User: The target is a colicin D immunity protein domain-containing protein from Streptomyces.

Target sequence: MTLPTPESRLEQATALLSQVIDVVYREGDRRYSAPYLMLQDIRDVLTRQEGGAETALKDAAEMFPMLYSAPRDGFSEFHVTQCDPDQRVEENRKFSAMVDDLRAALYG

Starting nanobody, numbered sequentially rather than by an antibody scheme: QWQLVESGGGLVQAGGSLRLSCTASGFTLSDVATGWYRQTAGNEREWVAFIFRSGRLQYADSVKGRFTISRDNAKNTVYLQMNSLKPEDTAVYYCATVDPYDVGHFSWGQGTPVTVSS

Structure prediction before any mutation:
């Protein structure tokens, strides 16, 4: 059994982050423009990897809670509405799981 | 008990410079990650710059090369040096911090307004 390497975790985190970014973008609601920009900045940190993969993961993990920190931060209230109404519960469960998986990849 | 106080905002001409300060009381800033945010009229707050516990720095693309975040541990203060200011930098600037031991707890300052005239 091999342990995940920092490089493997970083690749996973980057892929999950890109998916989260796509969902937020497709929703297209101006209330989430600040979280959207922060998500892109976190992806930039992971992509540049200044100091290597492990350092990039640590930096991104420290930035991640800031998505939820502003008094008018819309990310904590984000939900998917741009889908068939009968699919909204499932689509939001998928999104929540995606965010949970992203958080787990960042923190290890 | 935990407090952050922003200061240093004001009116400045485009192309000018301004230094914002964020002073903490009740906790040590080097133990936490600290970020600067800004909010323009009618919009959500947007992230500007971040200083990690390690001392590493990150910036939003819109301010890279113009803004510098730094920390003075002796004064328990984080600074934002803003150079080459543009009218679109006009906003109320806030500092915020995240407790690394309790991710659900955030501290915010009251904000310091910055106006950049053309």
């Amino acid at each position: 059994m091999t342990l995940p390497t920092p490089e493997s975790r970083l690749e996973q985190a980057t892929a999950l982050l890109s998916q989260v970014i796509d969902v937020v973008y497709r929703e297209g609601d101006r209330r989430y423009s600040a979280p959207y920009l922060m998500l892109q900045d976190i992806r930039d940190v992971l992509t540049r990897q200044e100091g290597g993969a492990e350092t990039a993961l640590k930096d991104a993990a420290e930035m991640f809670p800031m998505l939820y920190s502003a008094p008018r931060d819309g990310f904590s209230e984000f939900h998917v509405t741009q889908c068939d109404p009968d699919q909204r519960v499932e689509e939001n469960r998928k999104f929540s799981a995606m965010v949970d998986d992203l958080r787990a990849a960042l923190y290890g | 008990q935990w407090q952050l106080v922003e200061s240093g905002g004001g009116l400045v001409q485009a192309g000018g410079s301004l230094r914002l300060s964020c002073t903490a009381s009740g906790f040590t800033l080097s133990d936490v990650a600290t970020g600067w945010y800004r909010q323009t009229a009618g919009n959500e707050r947007e992230w500007v710059a971040f200083i990690f516990r390690s001392g590493r720095l990150q910036y939003a693309d819109s301010v890279k090369g113009r803004f510098t975040i730094s920390r003075d541990n002796a004064k328990n203060t984080v600074y934002l040096q803003m150079n080459s200011l543009k009218p679109e930098d006009t906003a109320v600037y806030y500092c915020a911090t995240v407790d690394p031991y309790d991710v659900g707890h955030f501290s915010w300052g009251q904000g310091t307004p910055v106006t950049v005239s053309s």

Advisor: All structures and outcomes here are computed predictions rather than measurements, and real binding may differ.

User: The first trial is F52R, in the binder's CDR2. Where does it land relative to the starting design?

Advisor: The starting design has no reliably placed complex, so F52's contacts are unknown. The variant is predicted to land below it. Its placement is also uncertain, leaving the cost of trading an aromatic ring for a positive charge unexplained.

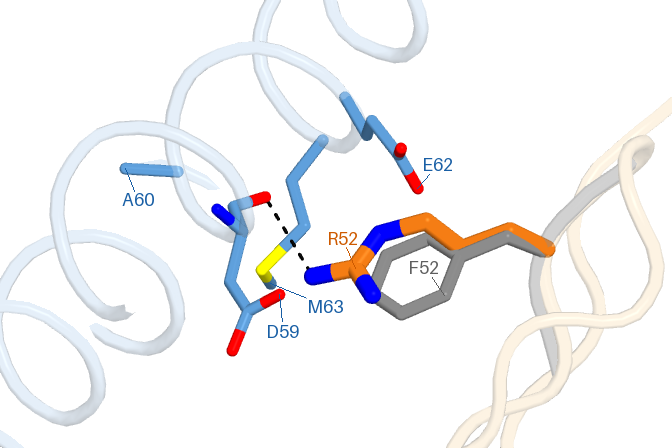
F52R near target D59, E62 and M63, with the old binder laid onto the new pose, the old side chain gray, the new one orange and target residues blue. The close-ups each come from a single predicted structure, whose polar contacts are dashed; the text follows the consensus of the predictions, so the two can differ.

User: After F52L+R56Y in CDR2 and F106V in CDR3, made together, does binding go down?

Advisor: None of the old residues has known partners. Yes, predicted binding goes down. Both phenylalanines become smaller aliphatic residues and a charge is removed, but with no dependable structure the loss cannot be traced to any one replacement.

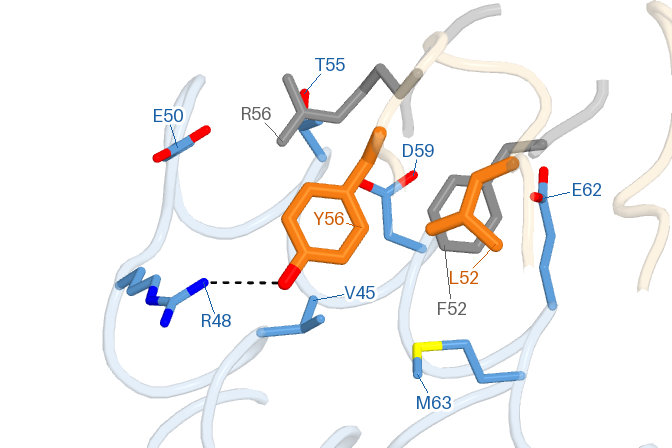
R56Y and F52L with target V45, R48, E50, T55, D59, E62 and M63.

User: Quick check on R53W, in CDR2: gain, loss, or wash?

Advisor: What R53 touches is unresolved. A predicted loss. With the bulky indole, the binder still has no settled position, so contacts offer no explanation.

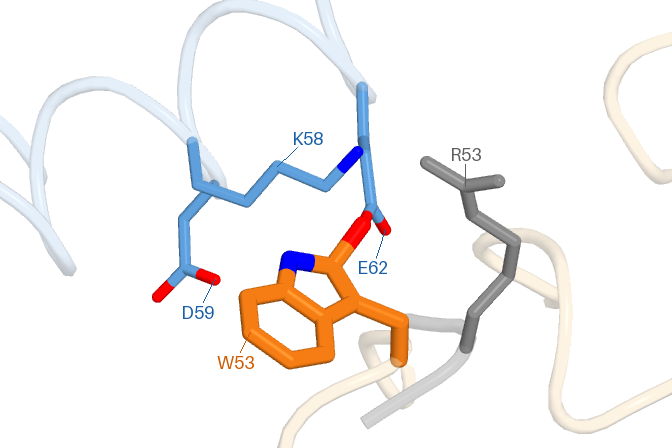
R53W with target K58, D59 and E62.

User: Is R53Y+V98Y a gain-of-affinity pair?

Advisor: V98, in CDR3, is as hard to place as R53. No, the pair reduces predicted affinity. The complex stays uncertain. Another aromatic at 53 accompanies a loss, though V98Y could be responsible here.

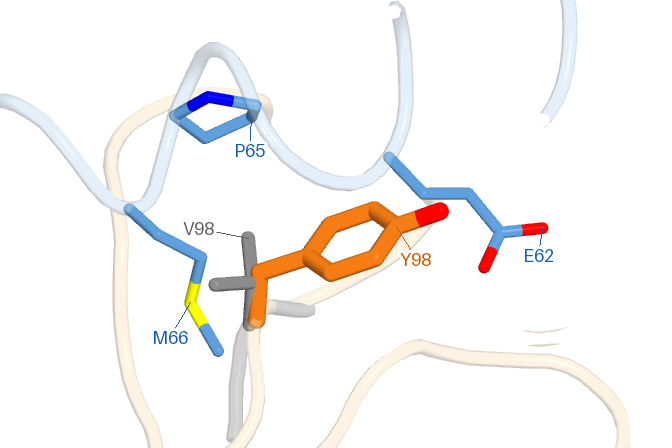
V98Y with target E62, P65 and M66.

User: So if I introduce Q58N in CDR2, does binding go down?

Advisor: Q58 has no assignable contacts in the starting design. No, predicted binding holds about steady. Asparagine keeps the amide on a shorter side chain, perhaps too mild a change to matter. Placement remains unclear, and the starting design is still the current lead.

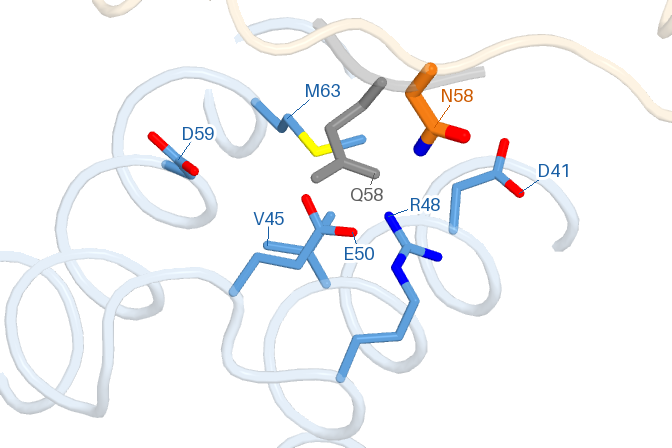
Q58N with target D41, V45, R48, E50, D59 and M63.

User: If the current lead acquires R56K, which direction does binding move?

Advisor: R56's partners are undetermined. Downward, the prediction suggests. Lysine keeps the positive charge, so arginine's reach or its broad guanidinium group may matter, though there is no trustworthy complex to confirm that.

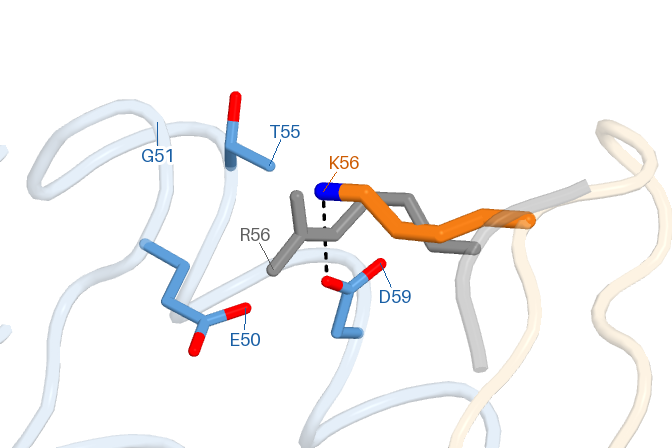
R56K with target E50, G51, T55 and D59.

User: Where does Q58D land relative to the current lead?

Advisor: Q58's surroundings are still unknown. The variant is predicted to land below the lead, again without a clear docking position. Since the similarly sized asparagine is tolerated, the negative charge is the likely problem.

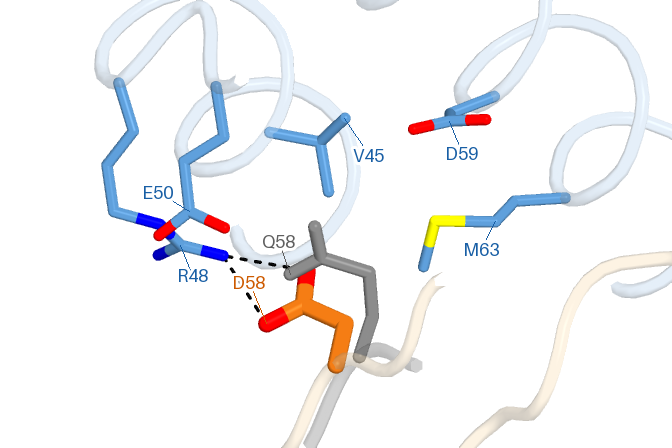
Q58D with target V45, R48, E50, D59 and M63.

User: After R56W, does binding to the target go down?

Advisor: This removes the same unplaced arginine. Yes, modelled binding goes down. No reliable contacts emerge, but aromatic bulk appears unable to stand in for arginine, just as lysine's charge cannot.

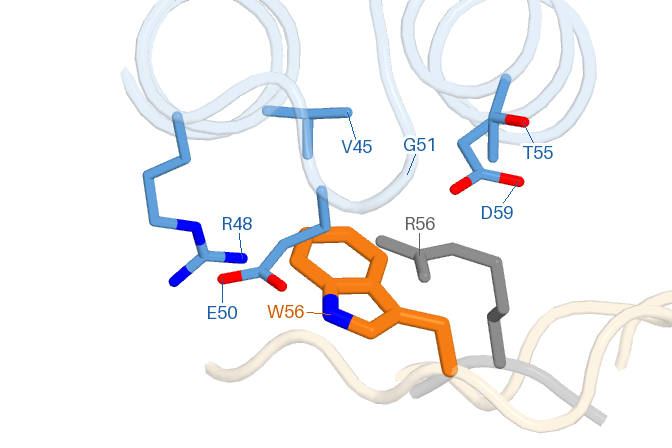
R56W with target V45, R48, E50, T55 and D59.

User: Quick check on R53T: gain, loss, or wash?

Advisor: The long, positive R53 has no defined partner. A predicted gain, and R53T is carried forward as the current lead.

The binder now takes a definite position on a largely helical face of the target. T53 rests against target E62 and hydrogen bonds to it, including through the backbone. Arginine might seem the natural partner for glutamate, but a short hydroxyl-bearing residue probably lets the loop approach more closely. That would also fit the poorer results with tryptophan and tyrosine.

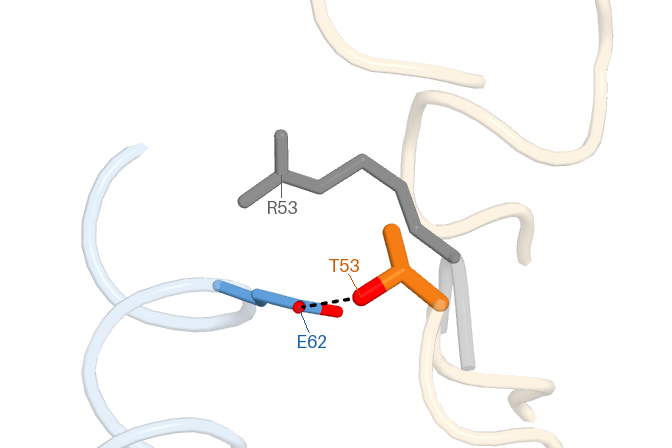
R53T with target E62.

User: Is F50N+F52Y+F106M a gain-of-affinity combination?

Advisor: In CDR2, F50 lies against target M63 and M66, and F52 against target D59, E62 and M63. F106 meets target M66 and S69. No, predicted affinity falls, and the R53T design stays the lead.

The binder loses its defined placement. Phenylalanine rings pair well with flexible, nonpolar methionines, so disturbing that packing is a plausible cause, although the replacements cannot be judged separately.

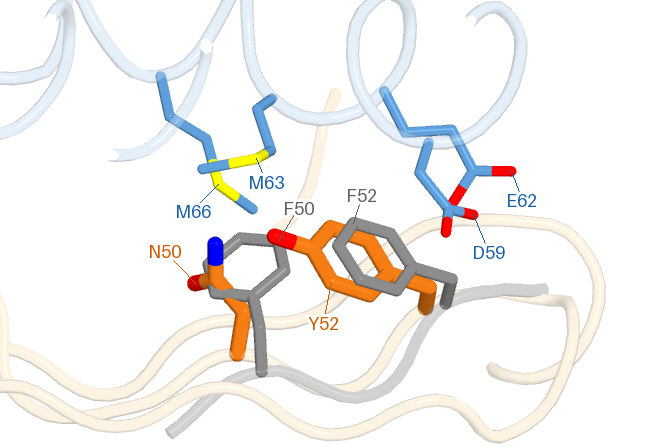
F52Y and F50N with target D59, E62, M63 and M66.

User: So if I introduce A33L+Q58Y, does binding go down?

Advisor: A33, in CDR1, touches target E62, while Q58 sits against target V45 and hydrogen bonds to target R48. No, predicted binding rises greatly, and both replacements join R53T in the current lead.

L33 keeps target E62 and extends to M63 and M66. Y58 hydrogen bonds to target D41 and D44 and lies against them and V45. In the binder's framework, R45 gains contact with target A34 and a salt bridge to target D73, W47 trades target D41 for M66, and Y37 leaves target M38.

Leucine probably fills space that alanine leaves empty beside the methionines, while tyrosine carries a hydrogen bond donor to the aspartates. Those acids could also explain why Q58D fares poorly. This trial does not separate the contributions.

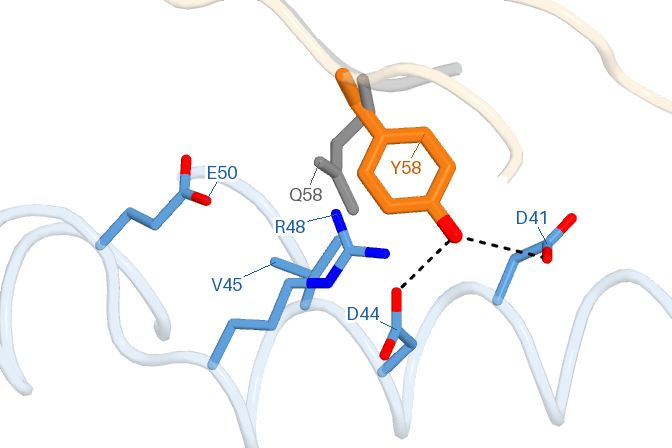
Q58Y with target D41, D44, V45, R48 and E50.

User: If the current lead acquires R56H+L57Y, both in CDR2, which way does binding move?

Advisor: R56 lies along target T55 and forms a salt bridge with target D59, while L57 only grazes target E50. Downward, according to the prediction.

H56 touches target E50 and T55 and hydrogen bonds to target D59 and the E50 backbone. Y57 merely brushes target R48 and E50. Binder Y37 gains target M66 and binder S54 hydrogen bonds to target D59, but binder R45 loses target A34 and D73, and binder W47 loses target M66. The new hydrogen bonds seemingly fail to repay the lost salt bridges, consistent with the other losses when R56 is replaced.

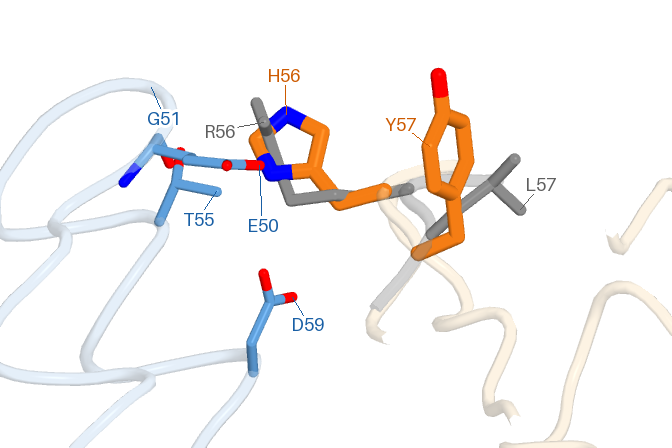
R56H and L57Y with target E50, G51, T55 and D59.

User: Where does L33K+F106T land relative to the current lead?

Advisor: L33 covers target E62, M63 and M66, and F106 meets target M66 and S69. Far below it, in the prediction. The binder can no longer be placed reliably. Burying lysine's charge against methionines is probably costly even with target E62 nearby, and losing the ring at 106 may contribute.

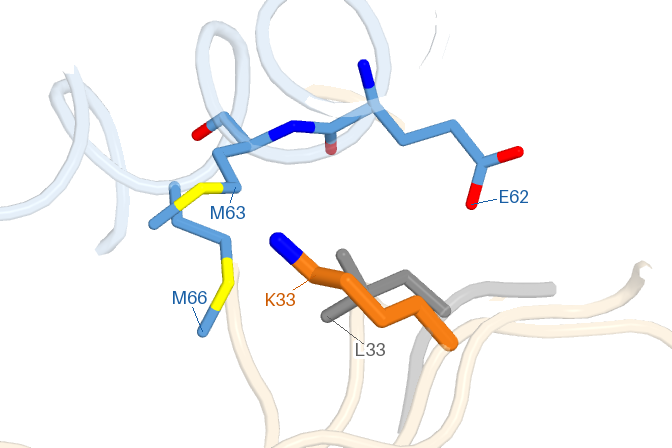
L33K with target E62, M63 and M66.

User: After V98G, does binding go down?

Advisor: V98 rests on target P65. Yes, it is expected to go down. G98 makes no consistent contact, and binder R45 loses target A34. Removing the side chain likely leaves the proline's nonpolar ring uncovered, and glycine may also loosen CDR3.

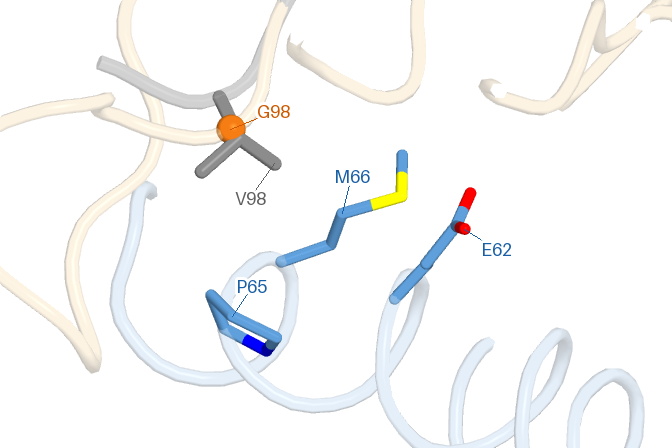
V98G with target E62, P65 and M66.

User: Quick check on L57G+Y58I: gain, loss, or wash?

Advisor: L57 skims target E50, whereas Y58 hydrogen bonds to target D41 and D44 and also touches V45. A predicted loss.

Neither new residue holds a contact. Binder R45 also loses target A34 and D73, and binder W47 loses target M66. Isoleucine lacks tyrosine's reach and hydroxyl, a likely cause, though extra flexibility at 57 cannot be excluded.

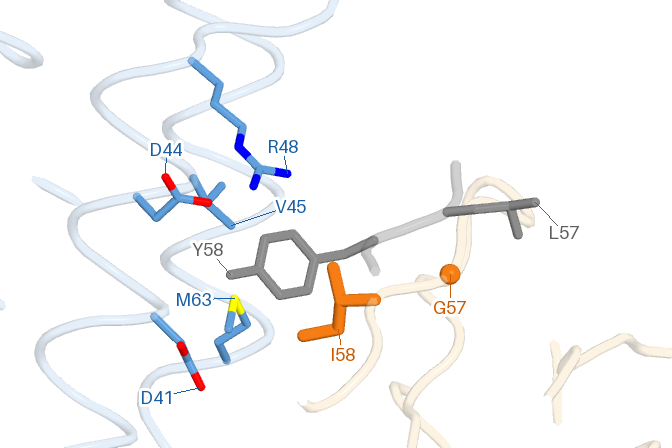
Y58I and L57G with target D41, D44, V45, R48 and M63.

User: Does L33G+T53Y+L57I improve affinity?

Advisor: L33 sits against target E62, M63 and M66, T53 hydrogen bonds to target E62, and L57 hardly reaches target E50. No, predicted affinity drops sharply, and the complex becomes uncertain. Glycine removes a packing side chain and tyrosine restores bulk at 53. Either could be damaging, but neither is isolated here.

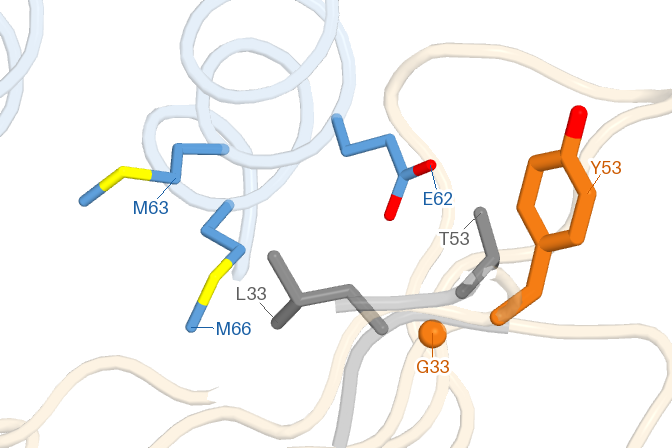
T53Y and L33G with target E62, M63 and M66.

User: So if I introduce L33I+V98G+V103L, does binding go down?

Advisor: L33 contacts target E62, M63 and M66, V98 contacts target P65, and V103, in CDR3, has no lasting partner. No, predicted binding goes up, and this becomes the current lead.

I33 keeps leucine's partners, G98 just brushes target M66, and L103 now covers target P65. Elsewhere, binder R45 loses target A34, and binder D61 gives up a salt bridge to target R48 and sits near the like-charged target D44.

Because V98G alone is unfavorable, the gain appears to depend on L33I, V103L or both. Possibly L103 takes over the proline contact while glycine makes room for it.

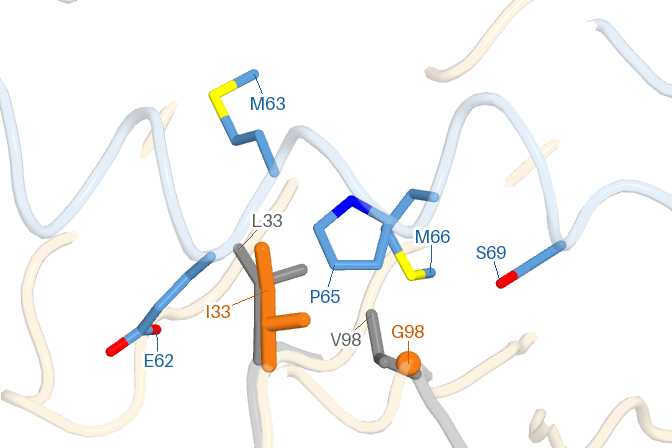
L33I and V98G with target E62, M63, P65, M66 and S69.

User: Which design is best overall?

Advisor: That last one, A33I+R53T+Q58Y+V98G+V103L relative to the start. It is predicted to bind far better than the starting nanobody, with a confidently modelled interface.

Final sequence: QWQLVESGGGLVQAGGSLRLSCTASGFTLSDVITGWYRQTAGNEREWVAFIFTSGRLYYADSVKGRFTISRDNAKNTVYLQMNSLKPEDTAVYYCATGDPYDLGHFSWGQGTPVTVSS

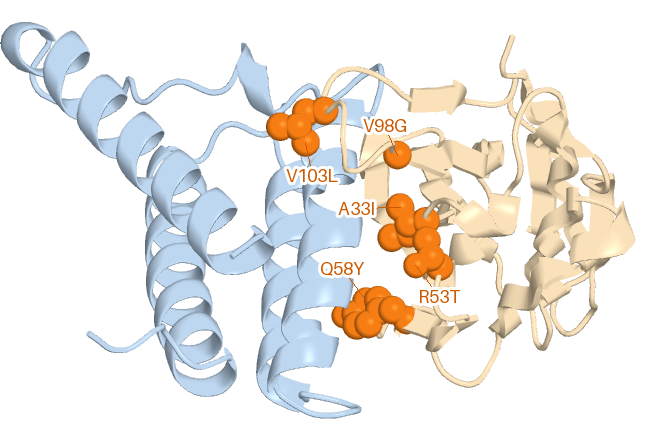
The final complex, with the target pale blue, the binder pale orange and side chains that differ from the start as orange spheres.

User: What does this target want from a binder?

Advisor: The predictions favor nonpolar cover over the target's methionine patch, M38, M63 and M66, supplied by leucine or isoleucine at binder position 33 and by binder W47, F50 and F52. They also favor an aliphatic side chain on target P65, from position 98 or 103. Binder F106 and W108 extend the interface to target S69, with W108 also reaching target A70.

Around that patch, the target's acids take hydrogen bond donors and positive charges from the binder: a compact T53 for target E62, Y58 for target D41 and D44, R56 for target D59, and R45 for target D73. The framework residues' roles rest on modelled contacts alone, since no trial replaces them.

The predictions disfavor bulk at 53, a negative charge at 58, replacing R56, and leaving target P65 bare. Mostly from combined replacements, they also argue against lysine or glycine at 33, isoleucine at 58, and giving up the interface phenylalanines. Binder D61 and K64 remain close to like charges, target D44 and R48 respectively, and whether relieving that would help is untested.